The surface we are looking at is a strand running through a run of isoleucines, with a short helix on one side and several glutamates around the rim. It belongs to a Wzt C-terminal domain-containing protein from Bacillales, and the binder covering it is a nanobody. None of these binders has been made or tested, so every structure and outcome is computed.

The target sequence: MINSITICENITKEFKSINEKKIFTPKDAHVCALIELSKIEEDTYINIEWTIDDSKQEIIGIYQLPLIGKEDNSRFAVAGLDIQLLLSENIIYKTSQIKVTVYLDSNIEYKISNDFIVKPYIAYKGNKIKSINLHTSSKEWEI

The starting nanobody: QVQLVESGGGLVQPGRSLRLSCAASGYTFRIFLMAWYRQAPGKQRELVASISIDGSTHYADSVKGRFTISRDNGKNTVYLQMNSLKPEDTAVYYCNVGASNYWGQGTQVTVSS

The predicted pose of the binder on its target:
């Protein structure tokens, strides 16, 4: 079963989250999802889908891993979303809620989700108009 | 929802050509690697060709020089141009979003005299 999804900046070699947060900006290279699993006793696949959580529900990241079945074992899966690619391709051009959804092929009716915010700009302290003068993107005007 | 729809399969004689198409929707096509796989009866599904987001291509040795994968990001479509077809190319051909469980329904290619 899928126990939890933790949204963070990075993950250690021991599968511990680093800097859990819900807001990401152009200073971030990627978003990490740390997924805790238990009781995967039959071979299956884990599916991890990243969606812009708006009226279109457009999928912007897909990740699938094979899982070998084991008796009563706690396990982790890790997935990332490339923020810089999404920004450079103008896929995220305004403040957006992103949803990560996780499910197993062995039980597609049981889906677990978490969400976070991506801001496509960095605001400077004080006047946002000065930020536009230093950068060529109109998105730096919006906060 | 992700949808992949293959077309362009058929029955052709050896040495002829076919062009397969895969129309994609439900995801941001231009930022995904796309692939063609094939499965002959009694065999495992095998990679035929892939094309990455920057246009870089990879081919199985058995099709290199005869097949060309391409993409049109404006039409959300990936193509497989299959030239100099051989009986060994007979299979169901599947479109795949790379590193995912999203597959098309498949299109049959049969190469026989």

Numbering is sequential along each chain, with no antibody scheme. The nanobody's CDR1 lies against target residues 58 to 62 and reaches the helix at L85 and E89, while CDR3 meets target E49, I62 and Q64. Each trial changes the best binder so far, the incumbent.

We begin with T28V+G98S. In CDR1, T28 hydrogen-bonds to target E58 and the I59 backbone and touches I91; G98, in CDR3, has no steady partner. Binding-wise, the variant is predicted to be greatly improved, and it becomes the incumbent. V28 keeps the backbone bond and packs against target E58, I60 and I91, while S98 finds no lasting contact. Replacing a hydroxyl with a methyl plausibly suits those isoleucines, though the two changes share the credit.

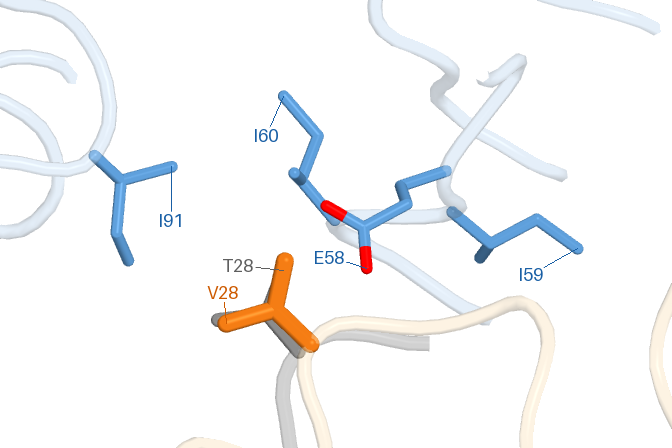
T28V beside target E58, I59, I60 and I91, with the old side chain gray, the new one orange and the target blue. Dashes in these pictures mark polar contacts in a single prediction; only those that persist from model to model count as bonds in the text.

Next comes R30Y+Y102V. R30 forms a salt bridge with target E89 and bonds to its backbone; Y102 hydrogen-bonds to target E49 and lies against I59 and I62. When binding is modelled, the pair hurts badly. No reliable pose emerges, perhaps because both glutamates lose their partners.

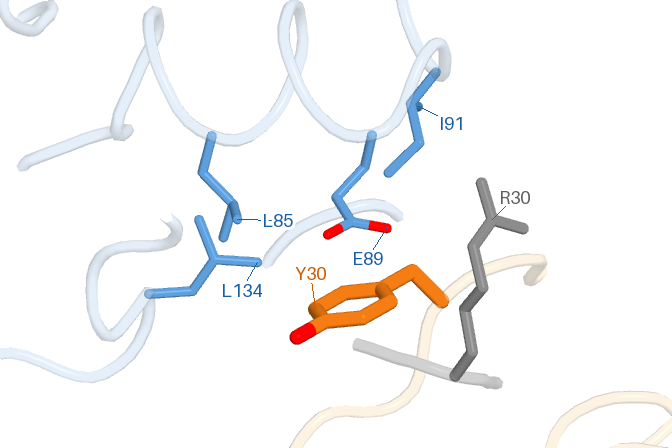
R30Y overlaid on the incumbent's pose, near target L85, E89 and I91.

V97W+Y102H changes that same tyrosine along with V97, which rests on target I62. The variant is predicted to behave as a severely compromised binder, with no trustworthy placement. Tryptophan may be too large here, or histidine too short to reach target E49.

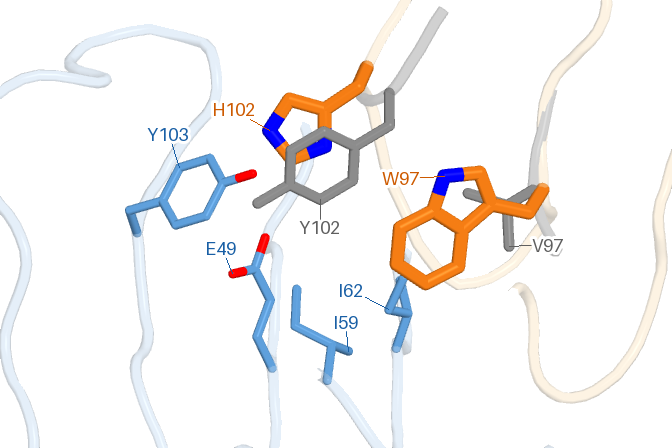
Y102H and V97W on the incumbent's pose, with target E49, I59, I62 and Y103.

In G26D+A99I, the glycine being replaced makes a backbone bond to target I59, and the alanine only grazes Q64. Predicted binding is heavily impaired, and the pose is uncertain. Aspartate might disfavor a backbone shape that glycine allows, but branched isoleucine could equally disturb CDR3.

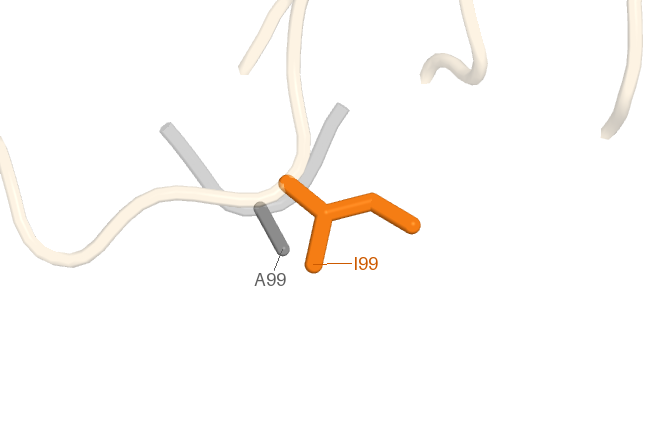
A99I on the incumbent's pose, with no target residue near enough to draw.

V28T+S98G+N101S undoes our first changes, at the valine among the target's isoleucines and the contact-free serine, and also replaces N101, which bonds to target D105. In the computed evaluation, this hurts binding greatly. T28 regains its bond to target E58 but does not pack on I60, and S101 merely brushes N47, Q64 and Y103. That fits a preference for valine at 28, although the lost D105 bond may contribute.

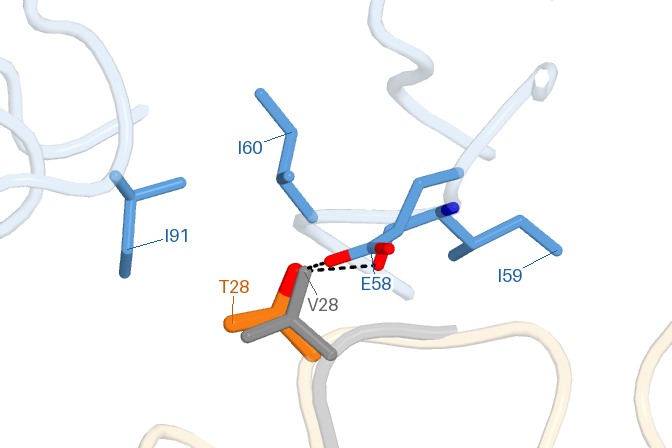
V28T among target E58, I59, I60 and I91.

Now take V28G+F32Y+Y102Q. V28 packs on target E58, I60 and I91, F32 covers I59 through I62, and Y102 bonds to E49. This variant is expected to be a far weaker binder, and it has no dependable pose. Glycine strips away packing and tyrosine brings a hydroxyl to a greasy patch, but we cannot separate these from the change at 102.

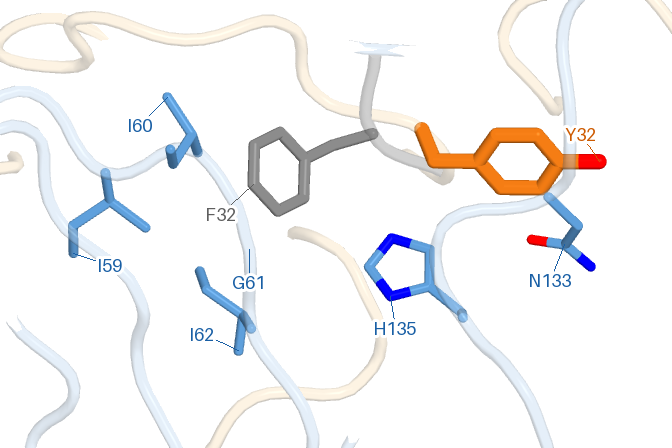
F32Y on the incumbent's pose, over target I59, I60, G61 and I62.

R30E+S98G+S100H changes the partner of target E89, the unengaged S98, and S100, which lightly touches target I62 and Q64. Binding-wise, the prediction is a severe impairment, with no convincing complex. Repulsion between the new glutamate and target E89 is a natural suspect.

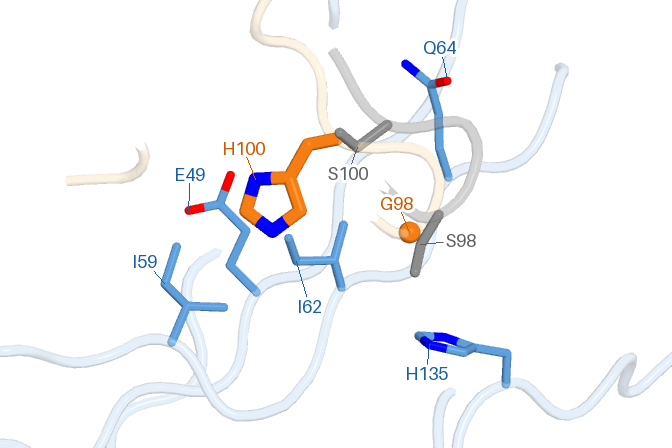
S100H and S98G on the incumbent's pose, near target E49, I62 and Q64.

I31Y+F32L alters the middle of CDR1, where I31 touches target I60 and I91 and F32 spans I59 through I62. Evaluated by computation, the pair does great harm to binding. The nanobody finds no clear position, possibly because tyrosine crowds the space between the target's strand and helix.

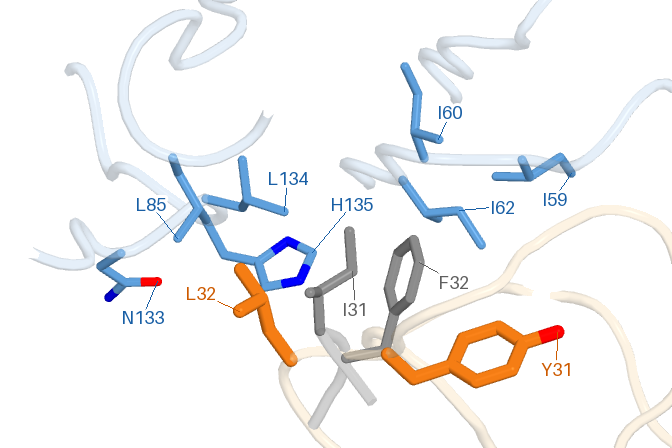
F32L and I31Y on the incumbent's pose, near target I59, I60, I62 and L85.

Y27L+A99S+Y102K involves both loops. Y27 rests on target I59, A99 skims Q64, and Y102 bonds to E49. The variant behaves as an improved binder in the prediction and takes over as incumbent. L27 still touches target I59, S99 packs on Y63 and makes a backbone bond to Q64, and K102 forms a salt bridge with E49 while touching I62. Binder N101 also trades target D105 for Y103. The new charge pair is an appealing explanation, though it is not isolated.

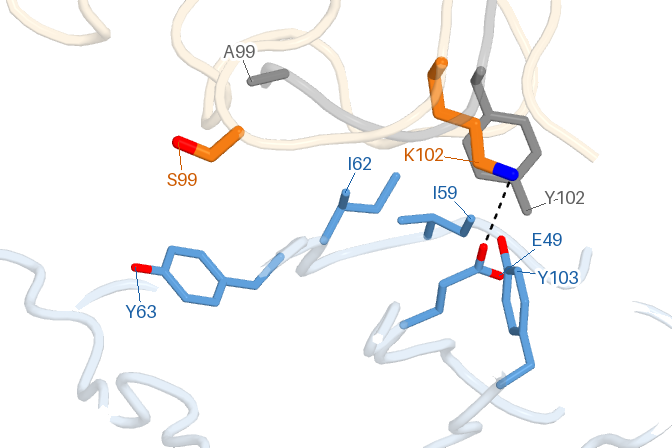
Y102K and A99S with target E49, I62 and Y63.

With I31L+F32L, we replace an isoleucine now touching target I60, L85, E89 and I91, and the phenylalanine across I59 through I62. Predicted binding is improved, so both leucines are carried forward. L31 keeps the same partners, L32 touches only target G61, and binder S99 loses its backbone bond, so the contacts do not explain the gain. Since F32L is workable here, tyrosine at 31 looks the likelier culprit in I31Y+F32L, although the background differs.

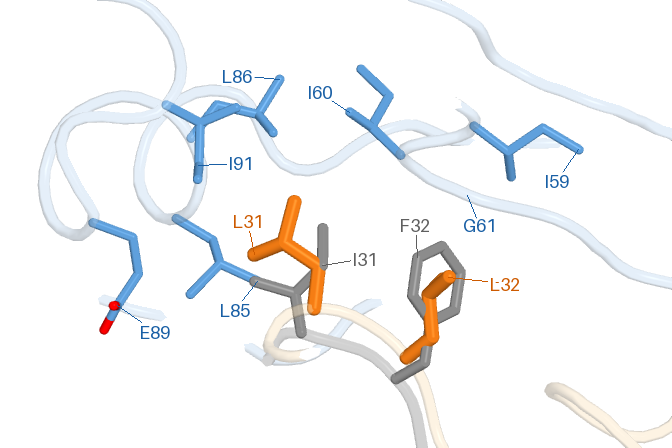
I31L and F32L beside target I60, G61, L85, E89 and I91.

S99G+K102Y changes a serine in faint contact with target Q64 and the lysine paired with E49. Modelling finds that this hurts binding. G99 makes a backbone bond to target Q64, Y102 recovers its former contacts, and N101 bonds to Q64 and D105, while L31 leaves E89. The added hydrogen bonds may not make up for the salt bridge.

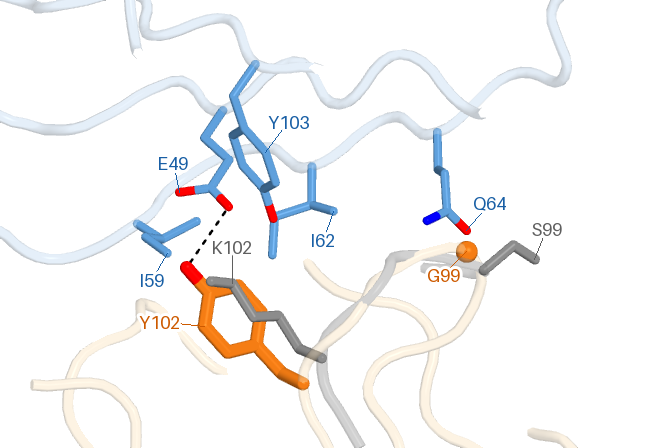
K102Y and S99G near target E49, I59, I62 and Q64.

R30M+V97I+K102Y replaces the partners of target E89 and E49, plus V97, now at the fringe of I62. The variant is predicted to be a badly compromised binder, lacking a credible pose. Both salt bridges become impossible, and because K102Y has already kept a pose, suspicion falls mainly on position 30, or possibly 97.

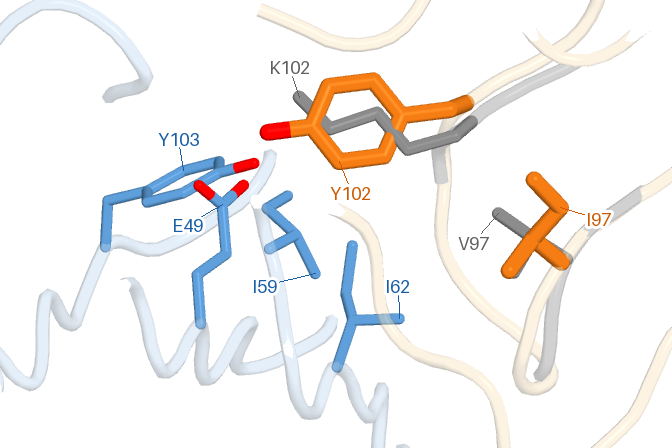
K102Y and V97I on the incumbent's pose, with target E49, I59, I62 and Y103.

In L27W+S100N, the leucine lies on target I59 and the serine on I62. Binding-wise, the variant is computed to be much impaired, with its placement unresolved. Position 27 has accommodated tyrosine, so tryptophan may exceed the available room, or asparagine may fit poorly against target I62.

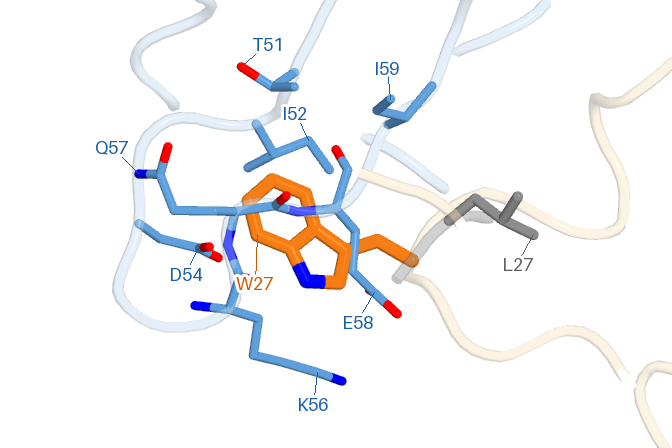
L27W on the incumbent's pose, near target Q57, E58 and I59.

L32Y+S98E changes the leucine over target G61 and a serine that now touches I62. The modelled effect on binding is a large loss, and no pose can be trusted. Both changes bring more polar groups to a hydrophobic strand, which is probably costly.

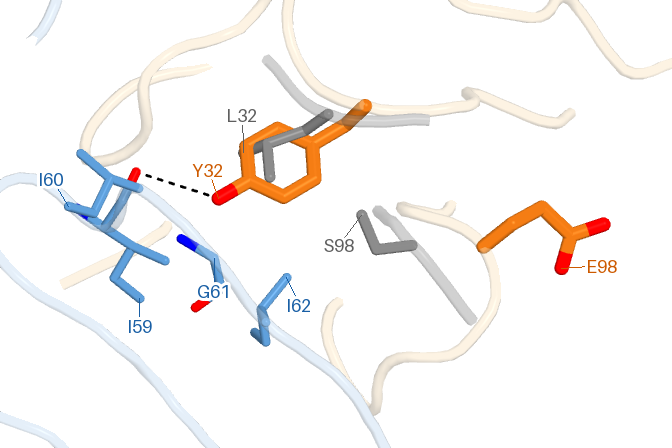
L32Y and S98E with target I59, I60, G61 and I62.

L27F+V28L enlarges two neighbors: L27 on target I59, and V28 on E58 and I60. The variant is expected to behave as a weaker binder. F27 keeps target I59, L28 adds I91, and binder I53 reaches L85, while framework V2 loses I59. The extra bulk may shift the loop, but the contacts give no clear reason.

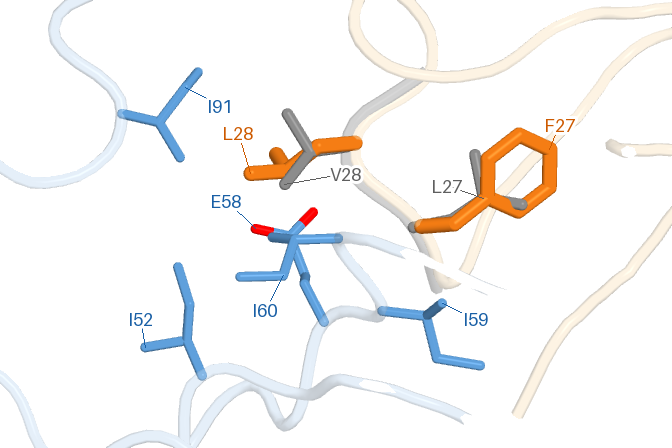
V28L and L27F beside target E58, I59, I60 and I91.

V28L+R30S changes that same valine and the arginine holding target E89. Predicted binding is sharply impaired, and there is no reliable complex. L28 is compatible with a pose in the previous trial, which points toward the loss of arginine.

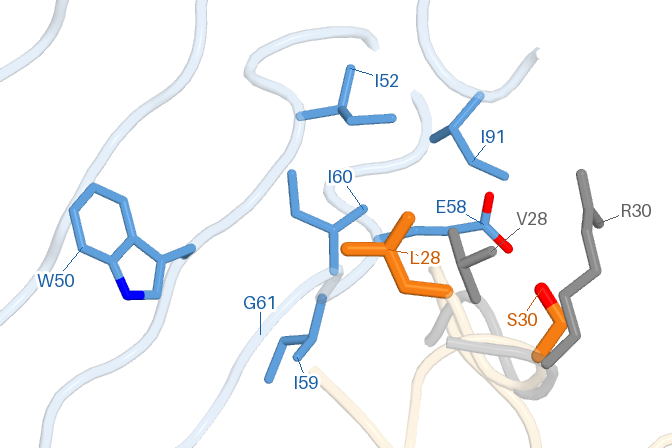
V28L and R30S on the incumbent's pose, near target E58, I59, I60 and I91.

The best design overall therefore carries Y27L+T28V+I31L+F32L+G98S+A99S+Y102K. It is predicted to bind far better than the start, with moderate confidence in its interface.

Its sequence: QVQLVESGGGLVQPGRSLRLSCAASGLVFRLLLMAWYRQAPGKQRELVASISIDGSTHYADSVKGRFTISRDNGKNTVYLQMNSLKPEDTAVYYCNVSSSNKWGQGTQVTVSS

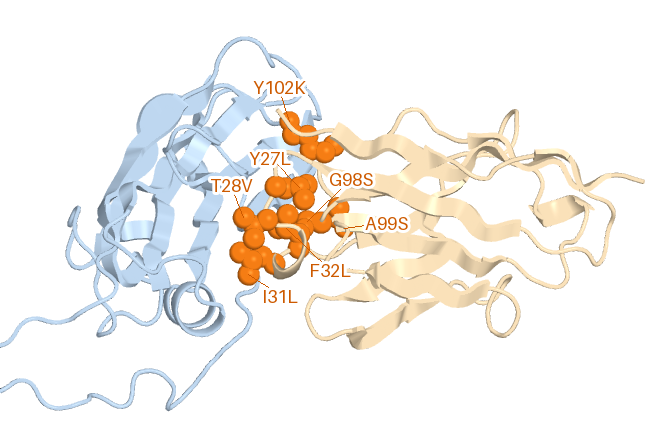
The final complex, with the target pale blue, the binder pale orange and the changed side chains as orange spheres.

So what does this target want? The predictions favor a CDR1 held to the target I59 backbone through G26 and V28, with modest aliphatic side chains for the hydrophobic patch: leucine at 27 on I59, valine at 28 on I60, leucine at 31 among I60, L85 and I91, and leucine at 32 over G61. They favor positive charges facing the target's glutamates, R30 for E89 and K102 for E49. In CDR3, they favor small serines at 98 to 100 along target I62, with N101 bonding to Y103.

They disfavor replacing R30, since every variant that does so loses its pose, as well as tyrosine at 31 or 32, tryptophan at 27 or 97, and acidic residues at 26, 30 or 98. Because the changes always come in groups, each single-position preference remains an inference.